# Designing a minibinder for a nuclear transport factor 2 family protein

The surface this binder covers centres on a loop rich in asparagine and proline, together with a helix, nearby strands and the C-terminal tail. It belongs to a nuclear transport factor 2 family protein from Streptomycetaceae.

Target sequence: MTTATADAGLYGEIQAFYAHHMRLVDDGHIDAWGETFTHDATISNNANPRPAHGRDAIVAVIRRAHAELAARGVQHRHWMGMTTVEPIDEHTVRATSYALLMAVGKDRAPQIDRSTACVDEIVRTEGRWQIRDRRVRHDALPA

The 87-residue minibinder meets it with its second and third helices and the tyrosine-rich loop between them.

Starting binder: GKLSKKEEKTLIKILEAQLDYAEENPDASDDDYNAMYTVYWILLYHHYGFPYYYYYYYYEGDPWTDDEKKALKKQVKALIKALKKSQ

Modelled complex:
Amino acid sequence: MTTATADAGLYGEIQAFYAHHMRLVDDGHIDAWGETFTHDATISNNANPRPAHGRDAIVAVIRRAHAELAARGVQHRHWMGMTTVEPIDEHTVRATSYALLMAVGKDRAPQIDRSTACVDEIVRTEGRWQIRDRRVRHDALPA
Amino acid sequence: GKLSKKEEKTLIKILEAQLDYAEENPDASDDDYNAMYTVYWILLYHHYGFPYYYYYYYYEGDPWTDDEKKALKKQVKALIKALKKSQ
Repeated sequence: MTTATADAGLYGEIQAFYAHHMRLVDDGHIDAWGETFTHDATISNNANPRPAHGRDAIVAVIRRAHAELAARGVQHRHWMGMTTVEPIDEHTVRATSYALLMAVGKDRAPQIDRSTACVDEIVRTEGRWQIRDRRVRHDALPA
Repeated sequence: GKLSKKEEKTLIKILEAQLDYAEENPDASDDDYNAMYTVYWILLYHHYGFPYYYYYYYYEGDPWTDDEKKALKKQVKALIKALKKSQ
């Protein structure tokens, strides 16, 4: 056992954060979901060579995605699991997870739209957790 | 939007030429990178089903950074290799 693994209390805090974070976006509360990122947060992935820089850019992308799903009658459900939490310093953790993005529509079989590996740098500021950096690897892509 | 096999093959050749040009020309313009980015997303959508909203309209017109150029060339190279294996 290494000392890099979070204790049960910290692990539980991060799990509760992710549950809140993902329900916000799945339920269409995009502005509140944006508040779970720092103002200067970044998201990068192996699909888009151009990272999203800043909360406003992140929210804009997801608002568009949500509107397009809603127009098609599709509900997304983010399932994160197999999470490890590594304390970096007093206010920062690195969390590594698998994330499945399920697509659900009325009278349709649920489908897994995306299989990903996700690495988050999450910071605690004034008693709350916020994502500062998210790196997503879409498993289907070649790079 | 479904591409025929001939259309896909043509776009792969175009993407190869765009990549070769960008690798050979350090002063390739933002327009050159925008064109490559467009073809990249067409093929990515066709082959892997990634929706066009990953194609960030909000970044159209913004200059490409050196890191972004490097990332696009790497991702394009990997995509070309993968698509040729599946032919």

Every structure and change in binding here comes from computation, not from measurement. Each trial makes substitutions in the template, the best design so far, and these carry forward only if the variant ranks better.

## Around the target's Asn46 to Arg50 loop

Trial 1: What does N34S+D62E do?

Prediction: The ranking is about level. Binder Asn34 only grazes target Arg50, and serine makes no lasting contact. Position 62 hydrogen-bonds to that arginine through the backbone, a bond available with either acidic residue.

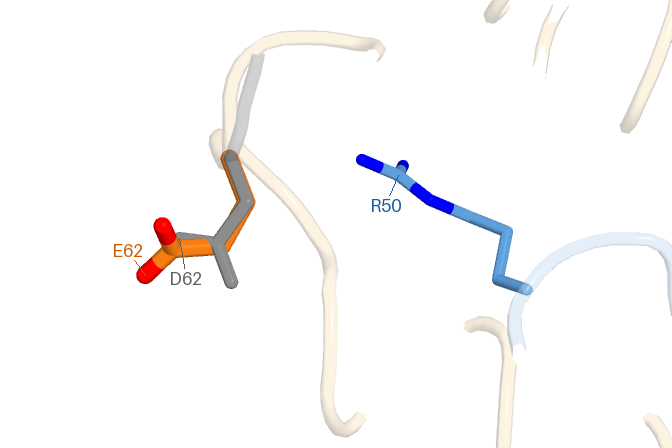
D62E beside target Arg50, with the old side chain gray, the new one orange and the target blue. Only one of the repeated predictions is pictured each time, with dashes for its possible hydrogen bonds; the text goes by what most predictions agree on, which may be fewer bonds.

Trial 2: How does Y37R+Y56E+L79A fare?

Prediction: It ranks far worse. Binder Tyr37 hydrogen-bonds to target Asn48 and lies against Pro49 and Arg50. Arginine gives up these contacts and puts a positive charge near Arg50, plausibly repelling it. Binder Glu56 trades contact with target Val61 for a backbone bond to Arg64, while position 79 stays peripheral.

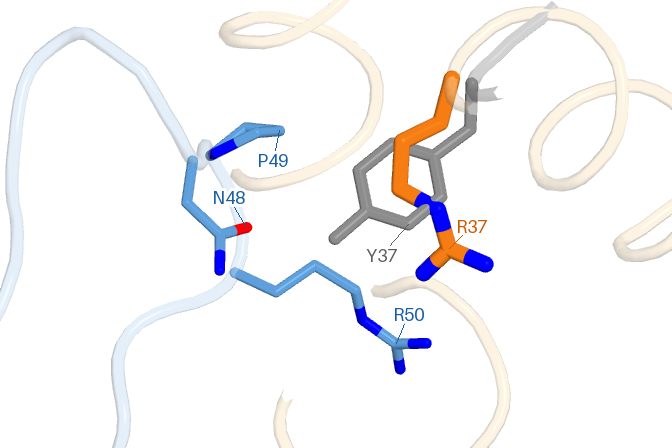
Y37R with target Asn48, Pro49 and Arg50.

Trial 3: What about D62E+Q75M?

Prediction: Predicted affinity rises, and this becomes the template. Binder Gln75 hydrogen-bonds to the backbone of target Asn46; flexible, nonpolar methionine instead lies along Asn46, Asn48 and Pro49. Binder Glu62 keeps the backbone bond. Broader packing may explain the gain, though neither substitution is tested alone.

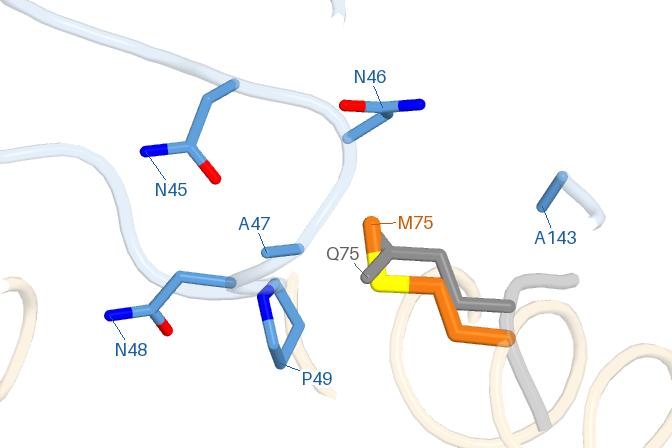
Q75M with target Asn45 through Pro49 and Ala143.

Trial 4: Where does L44F+L72V+A78Q land?

Prediction: It ranks far worse. Binder Phe44 reaches target Ala47 as well as Leu141, binder Val72 still meets target Pro49, and binder Gln78 loses target Ala143. Binder Tyr48 and Phe50 also lose contacts, so added bulk may disturb the surrounding fit.

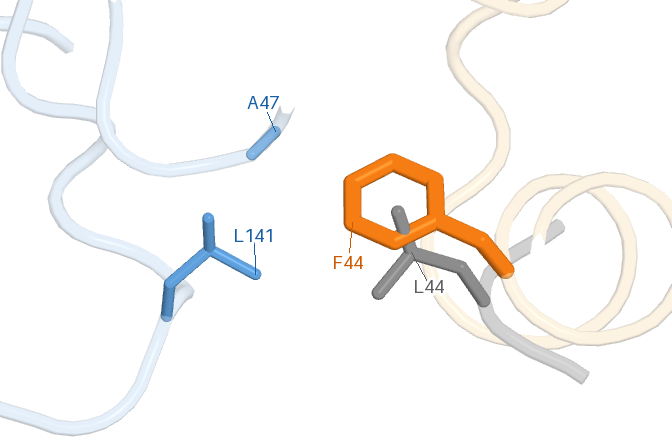
L44F with target Ala47 and Leu141.

## The binder's tyrosine-rich loop and its neighbours

Trial 5: What follows from Y54Q+Y56E+V76A?

Prediction: The set is predicted to stabilize the complex and joins the template. The replaced tyrosines were making little contact. Now binder Gln54 hydrogen-bonds to target Arg114, and binder Glu56 forms a salt bridge and a backbone bond with target Arg64. Polar partners plausibly suit these arginines. Binder position 76 stays off the interface.

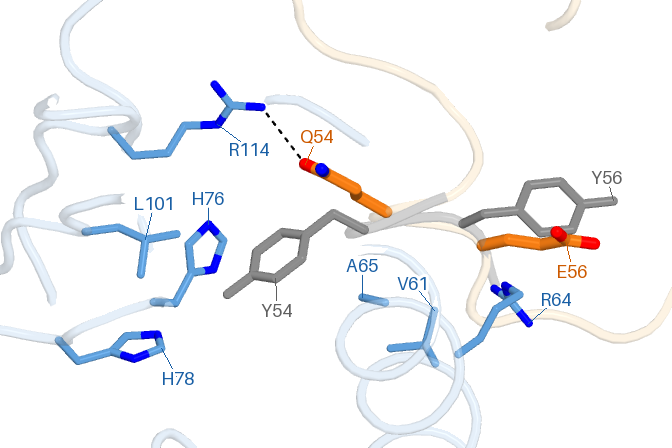
Y54Q+Y56E with target residues including Val61, Arg64 and Arg114.

Trial 6: How does Q54M+A71K+M75L compare?

Prediction: Predicted affinity falls sharply. Binder Met54 rests on target Val61, giving up the bond to Arg114, and binder Leu75 no longer reaches target Asn46. Either loss could matter. Binder Lys71 keeps alanine's contact with target Pro49.

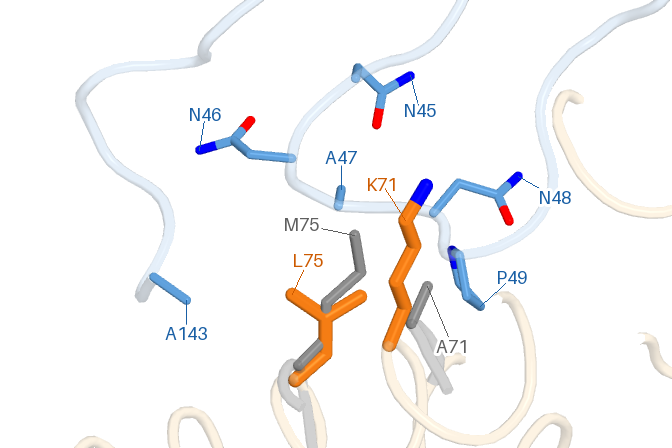
M75L+A71K with target Asn45 through Pro49 and Ala143.

Trial 7: What is the effect of F50Y+A78S?

Prediction: The pair ranks worse. Binder Tyr50 retains the ring's contacts with target Arg114, His138 and Leu141 and adds a hydrogen bond to His138, while binder Ser78 loses target Ala143. An extra hydrogen bond guarantees nothing, since polar groups must shed water to form it.

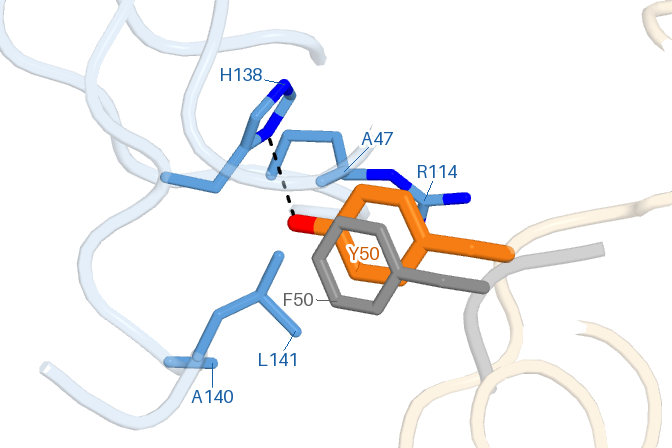
F50Y with target Arg114, His138 and Leu141.

Trial 8: And F50I+Y57M?

Prediction: These are predicted to destabilize the complex. Binder Ile50 loses target Arg114. Binder Tyr57 hydrogen-bonds to target Asn45 and touches Pro51, Ala52 and Val61, whereas methionine meets Arg64 instead. Flat rings may cover these surfaces more fully.

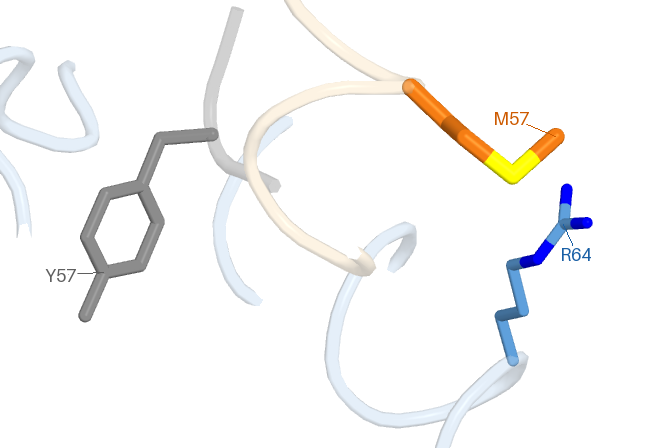
Y57M near target Arg64, with the old binder overlaid on the new pose.

Trial 9: What happens with F50L+Y55E+E62Q?

Prediction: Predicted affinity falls. Binder Tyr55 bridges the target's central loop and strands, hydrogen-bonding to Arg114 and His138; glutamate touches only Asn48. Binder Leu50 also loses target His138, while binder Gln62 keeps its backbone bond. A looser hold on the strands is a likely cause.

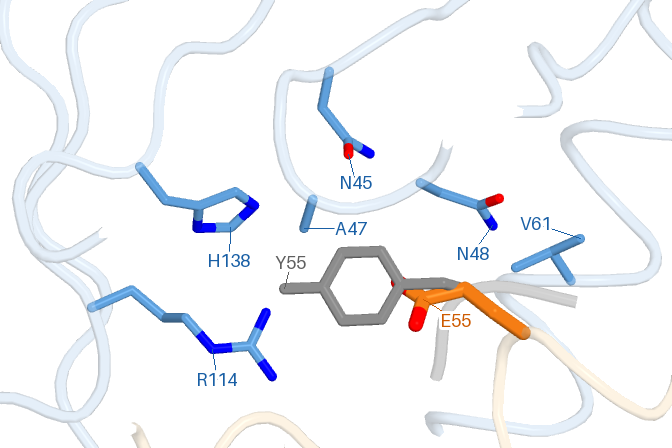
Y55E with target residues including Asn48, Arg114 and His138.

Trial 10: How does Y57V+M75Q rank?

Prediction: About the same, so the template stays. Binder Val57 settles against target Ala60 and Val61, and binder Gln75 hydrogen-bonds to the backbone of target Asn46 and Ala47. Both positions may accept alternative chemistry, or opposing effects may cancel.

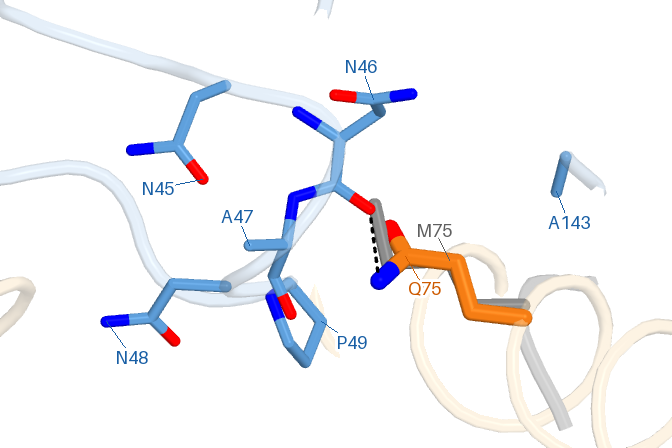
M75Q with target Asn45 through Pro49 and Ala143.

Trial 11: What comes of Y37R+F50M+E56Y?

Prediction: The variant ranks worse. Binder Arg37 again faces the like charge of target Arg50, binder Met50 loses target Leu141, and binder Tyr56 forfeits the salt bridge and backbone bond to target Arg64. Any of these could contribute.

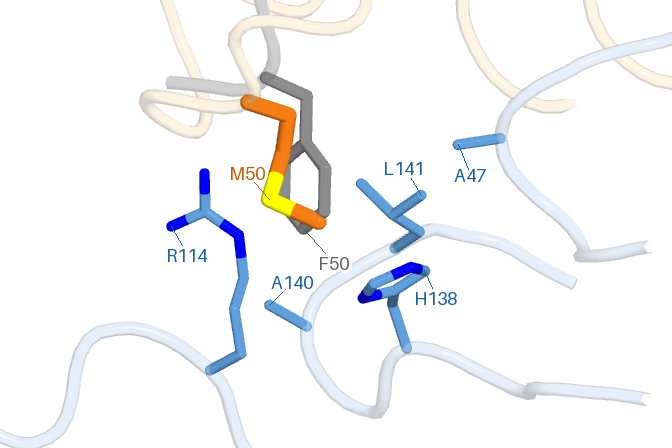
F50M with target Arg114, His138 and Leu141.

Trial 12: What does Y37F+Y53H+E68F do?

Prediction: It is predicted to destabilize the complex greatly. Lacking a hydroxyl, binder Phe37 loses the bond to target Asn48, and binder Phe68 cannot form glutamate's salt bridge with target Arg50. Binder His53 gains a hydrogen bond to the target's own Glu68, apparently too little to compensate.

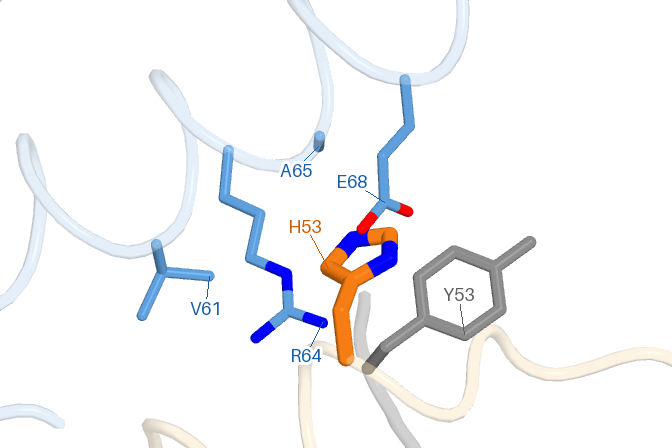
Y53H with target Val61, Arg64, Ala65 and Glu68.

Trial 13: How about Q54M+Y57R+E68Q?

Prediction: It ranks worse. Binder Met54 drops the bond to target Arg114, binder Arg57 approaches the positive target Arg64, and binder Gln68 offers target Arg50 a hydrogen bond in place of a salt bridge. Each seems a poorer match for an arginine-rich surface.

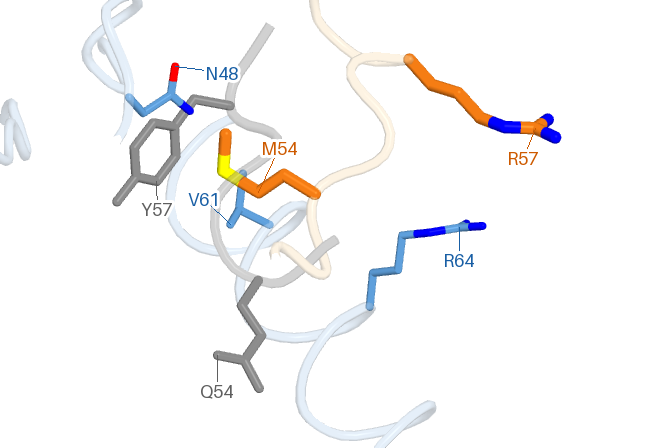
Y57R+Q54M with target Asn48, Val61 and Arg64, the old binder overlaid on the new pose.

## The binder's helices and the adjoining loop

Trial 14: What is the effect of A17G+M36L+Y45D?

Prediction: The variant ranks better and becomes the template. None of these binder positions touches the target consistently, before or after. Binder Tyr37 gains packing against target Asn48, but the contacts do not really explain the improvement.

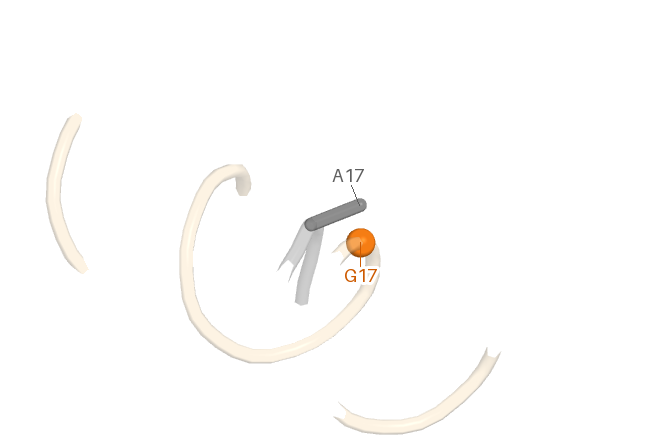
A17G, with no target residue near enough to draw.

Trial 15: Where does Y37L+L72V land?

Prediction: Predicted affinity falls. Binder Leu37 keeps target Pro49 but loses Asn48 and Arg50, while binder Val72 still touches that proline. A hydrophobic side chain alone seems unable to replace tyrosine's reach and hydroxyl, although the smaller valine may share the blame.

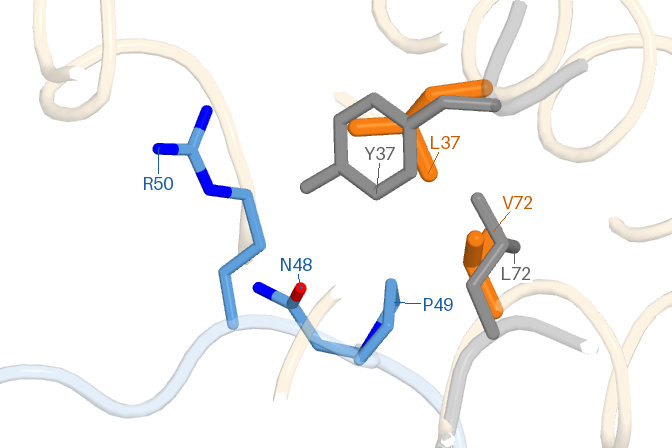
Y37L+L72V with target Asn48, Pro49 and Arg50.

Trial 16: What happens with L44N+Y48E+E56G?

Prediction: It ranks far worse. In the template, binder Leu44 meets target Ala47, binder Tyr48 covers target Ala140 through Pro142, and binder Glu56 makes a backbone bond to target Arg64. The variant cannot be placed reliably, so its contacts are unknown. Polar replacements may suit the nonpolar patch poorly, and glycine may loosen the binder's loop.

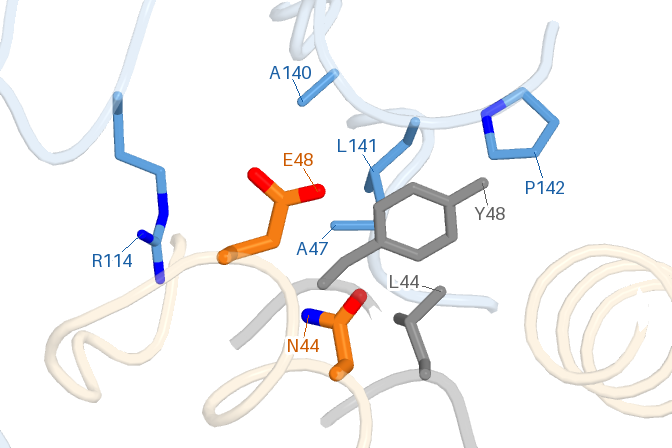
Y48E+L44N with target Ala47, Arg114 and Ala140 through Pro142.

Trial 17: How does Y55F+L79A fare?

Prediction: The pair is predicted to destabilize the complex. Binder Phe55 keeps its backbone bond to target Asn48 but loses the hydrogen bonds to Arg114 and His138. That points to the missing hydroxyl, though shrinking binder Leu79, which only skims target Pro142, could affect the binder's own fold.

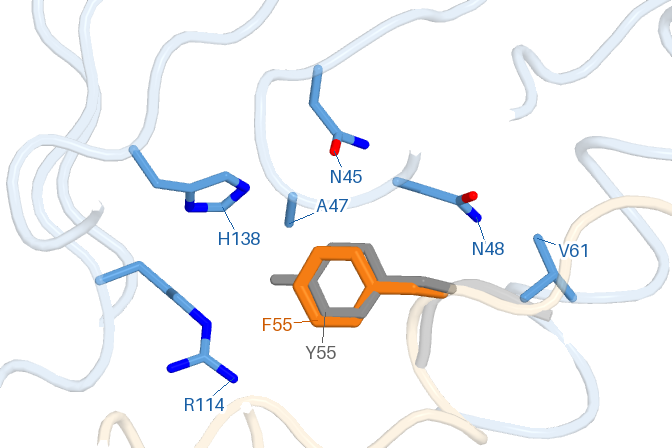
Y55F with target residues including Asn48, Arg114 and His138.

Trial 18: What about Y37I+F50P+L72H?

Prediction: Predicted affinity falls steeply. Binder Ile37 retains only target Pro49, which binder His72 also touches. Binder Pro50 loses target His138 and Leu141 and scarcely reaches Arg114. The binder shifts on the target, perhaps because aromatic anchors are gone and proline constrains the loop.

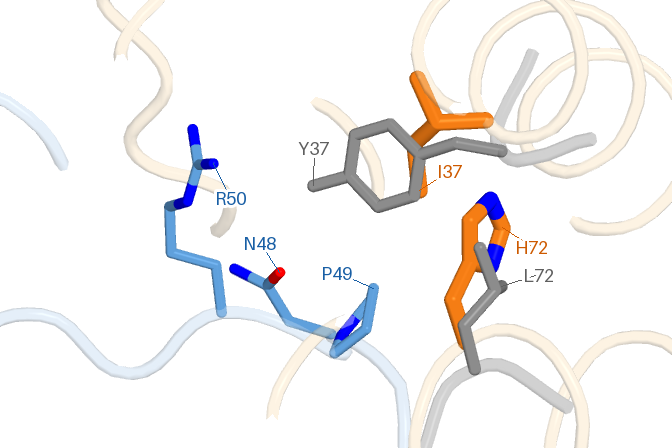
Y37I+L72H with target Asn48, Pro49 and Arg50.

Trial 19: How does Y48R+M75F+A78Y compare?

Prediction: It ranks worse. Binder Arg48 hydrogen-bonds to the backbone of target Ala140 but loses Pro142, and binder Tyr78 loses target Ala143. Binder Phe75 adds contact with target Ala47, which may not offset thinner coverage of the tail.

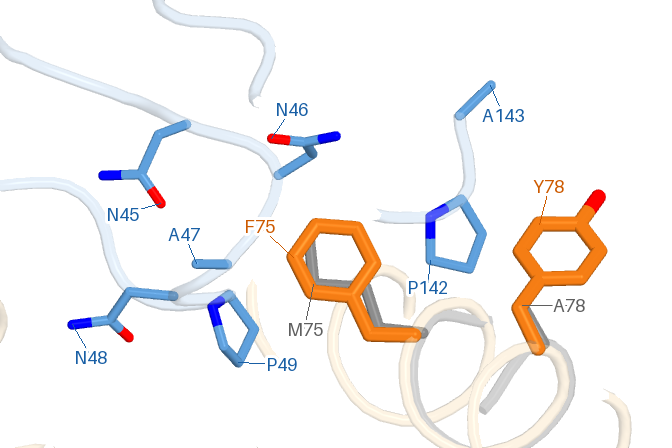
M75F+A78Y with target Asn45 through Pro49, Pro142 and Ala143.

## The whole interface

The best design comes from trial 14 and carries A17G+M36L+Y45D+Y54Q+Y56E+D62E+Q75M+V76A. It ranks far better than the start, and its interface is predicted with confidence.

Final binder: GKLSKKEEKTLIKILEGQLDYAEENPDASDDDYNALYTVYWILLDHHYGFPYYQYEYYYEGEPWTDDEKKALKKMAKALIKALKKSQ

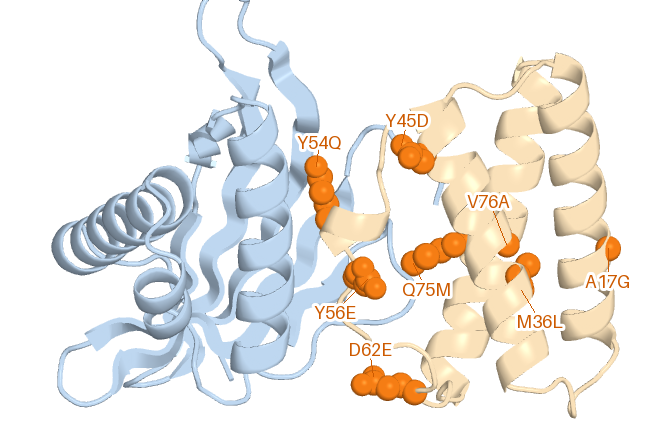
The final complex, with the target pale blue, the binder pale orange and side chains that differ from the start as orange spheres.

Because substitutions come in groups, the preferences at single positions are inferences. Around the target's Asn48, Pro49 and Arg50, the predictions favor a binder with tyrosine at 37, glutamate at 68 and leucine at 72. Binder Tyr40, Trp41 and Trp64 also line this loop but go untested. Position 75 appears to accept methionine or glutamine, and 62 either acid.

Against target Arg114 and His138, they favor the binder's nonpolar Phe50 ring and hydrogen-bonding Gln54 and Tyr55. Toward the target's helix, they favor glutamate at binder position 56 and tyrosine, or possibly valine, at 57. Target Ala47 and the tail are best served by binder Leu44, Tyr48 and a small Ala78.

The predictions argue against placing positive charge beside target Arg50 or Arg64, replacing the binder's rings at 37, 48, 50 and 55, or giving up its salt bridge to target Arg50.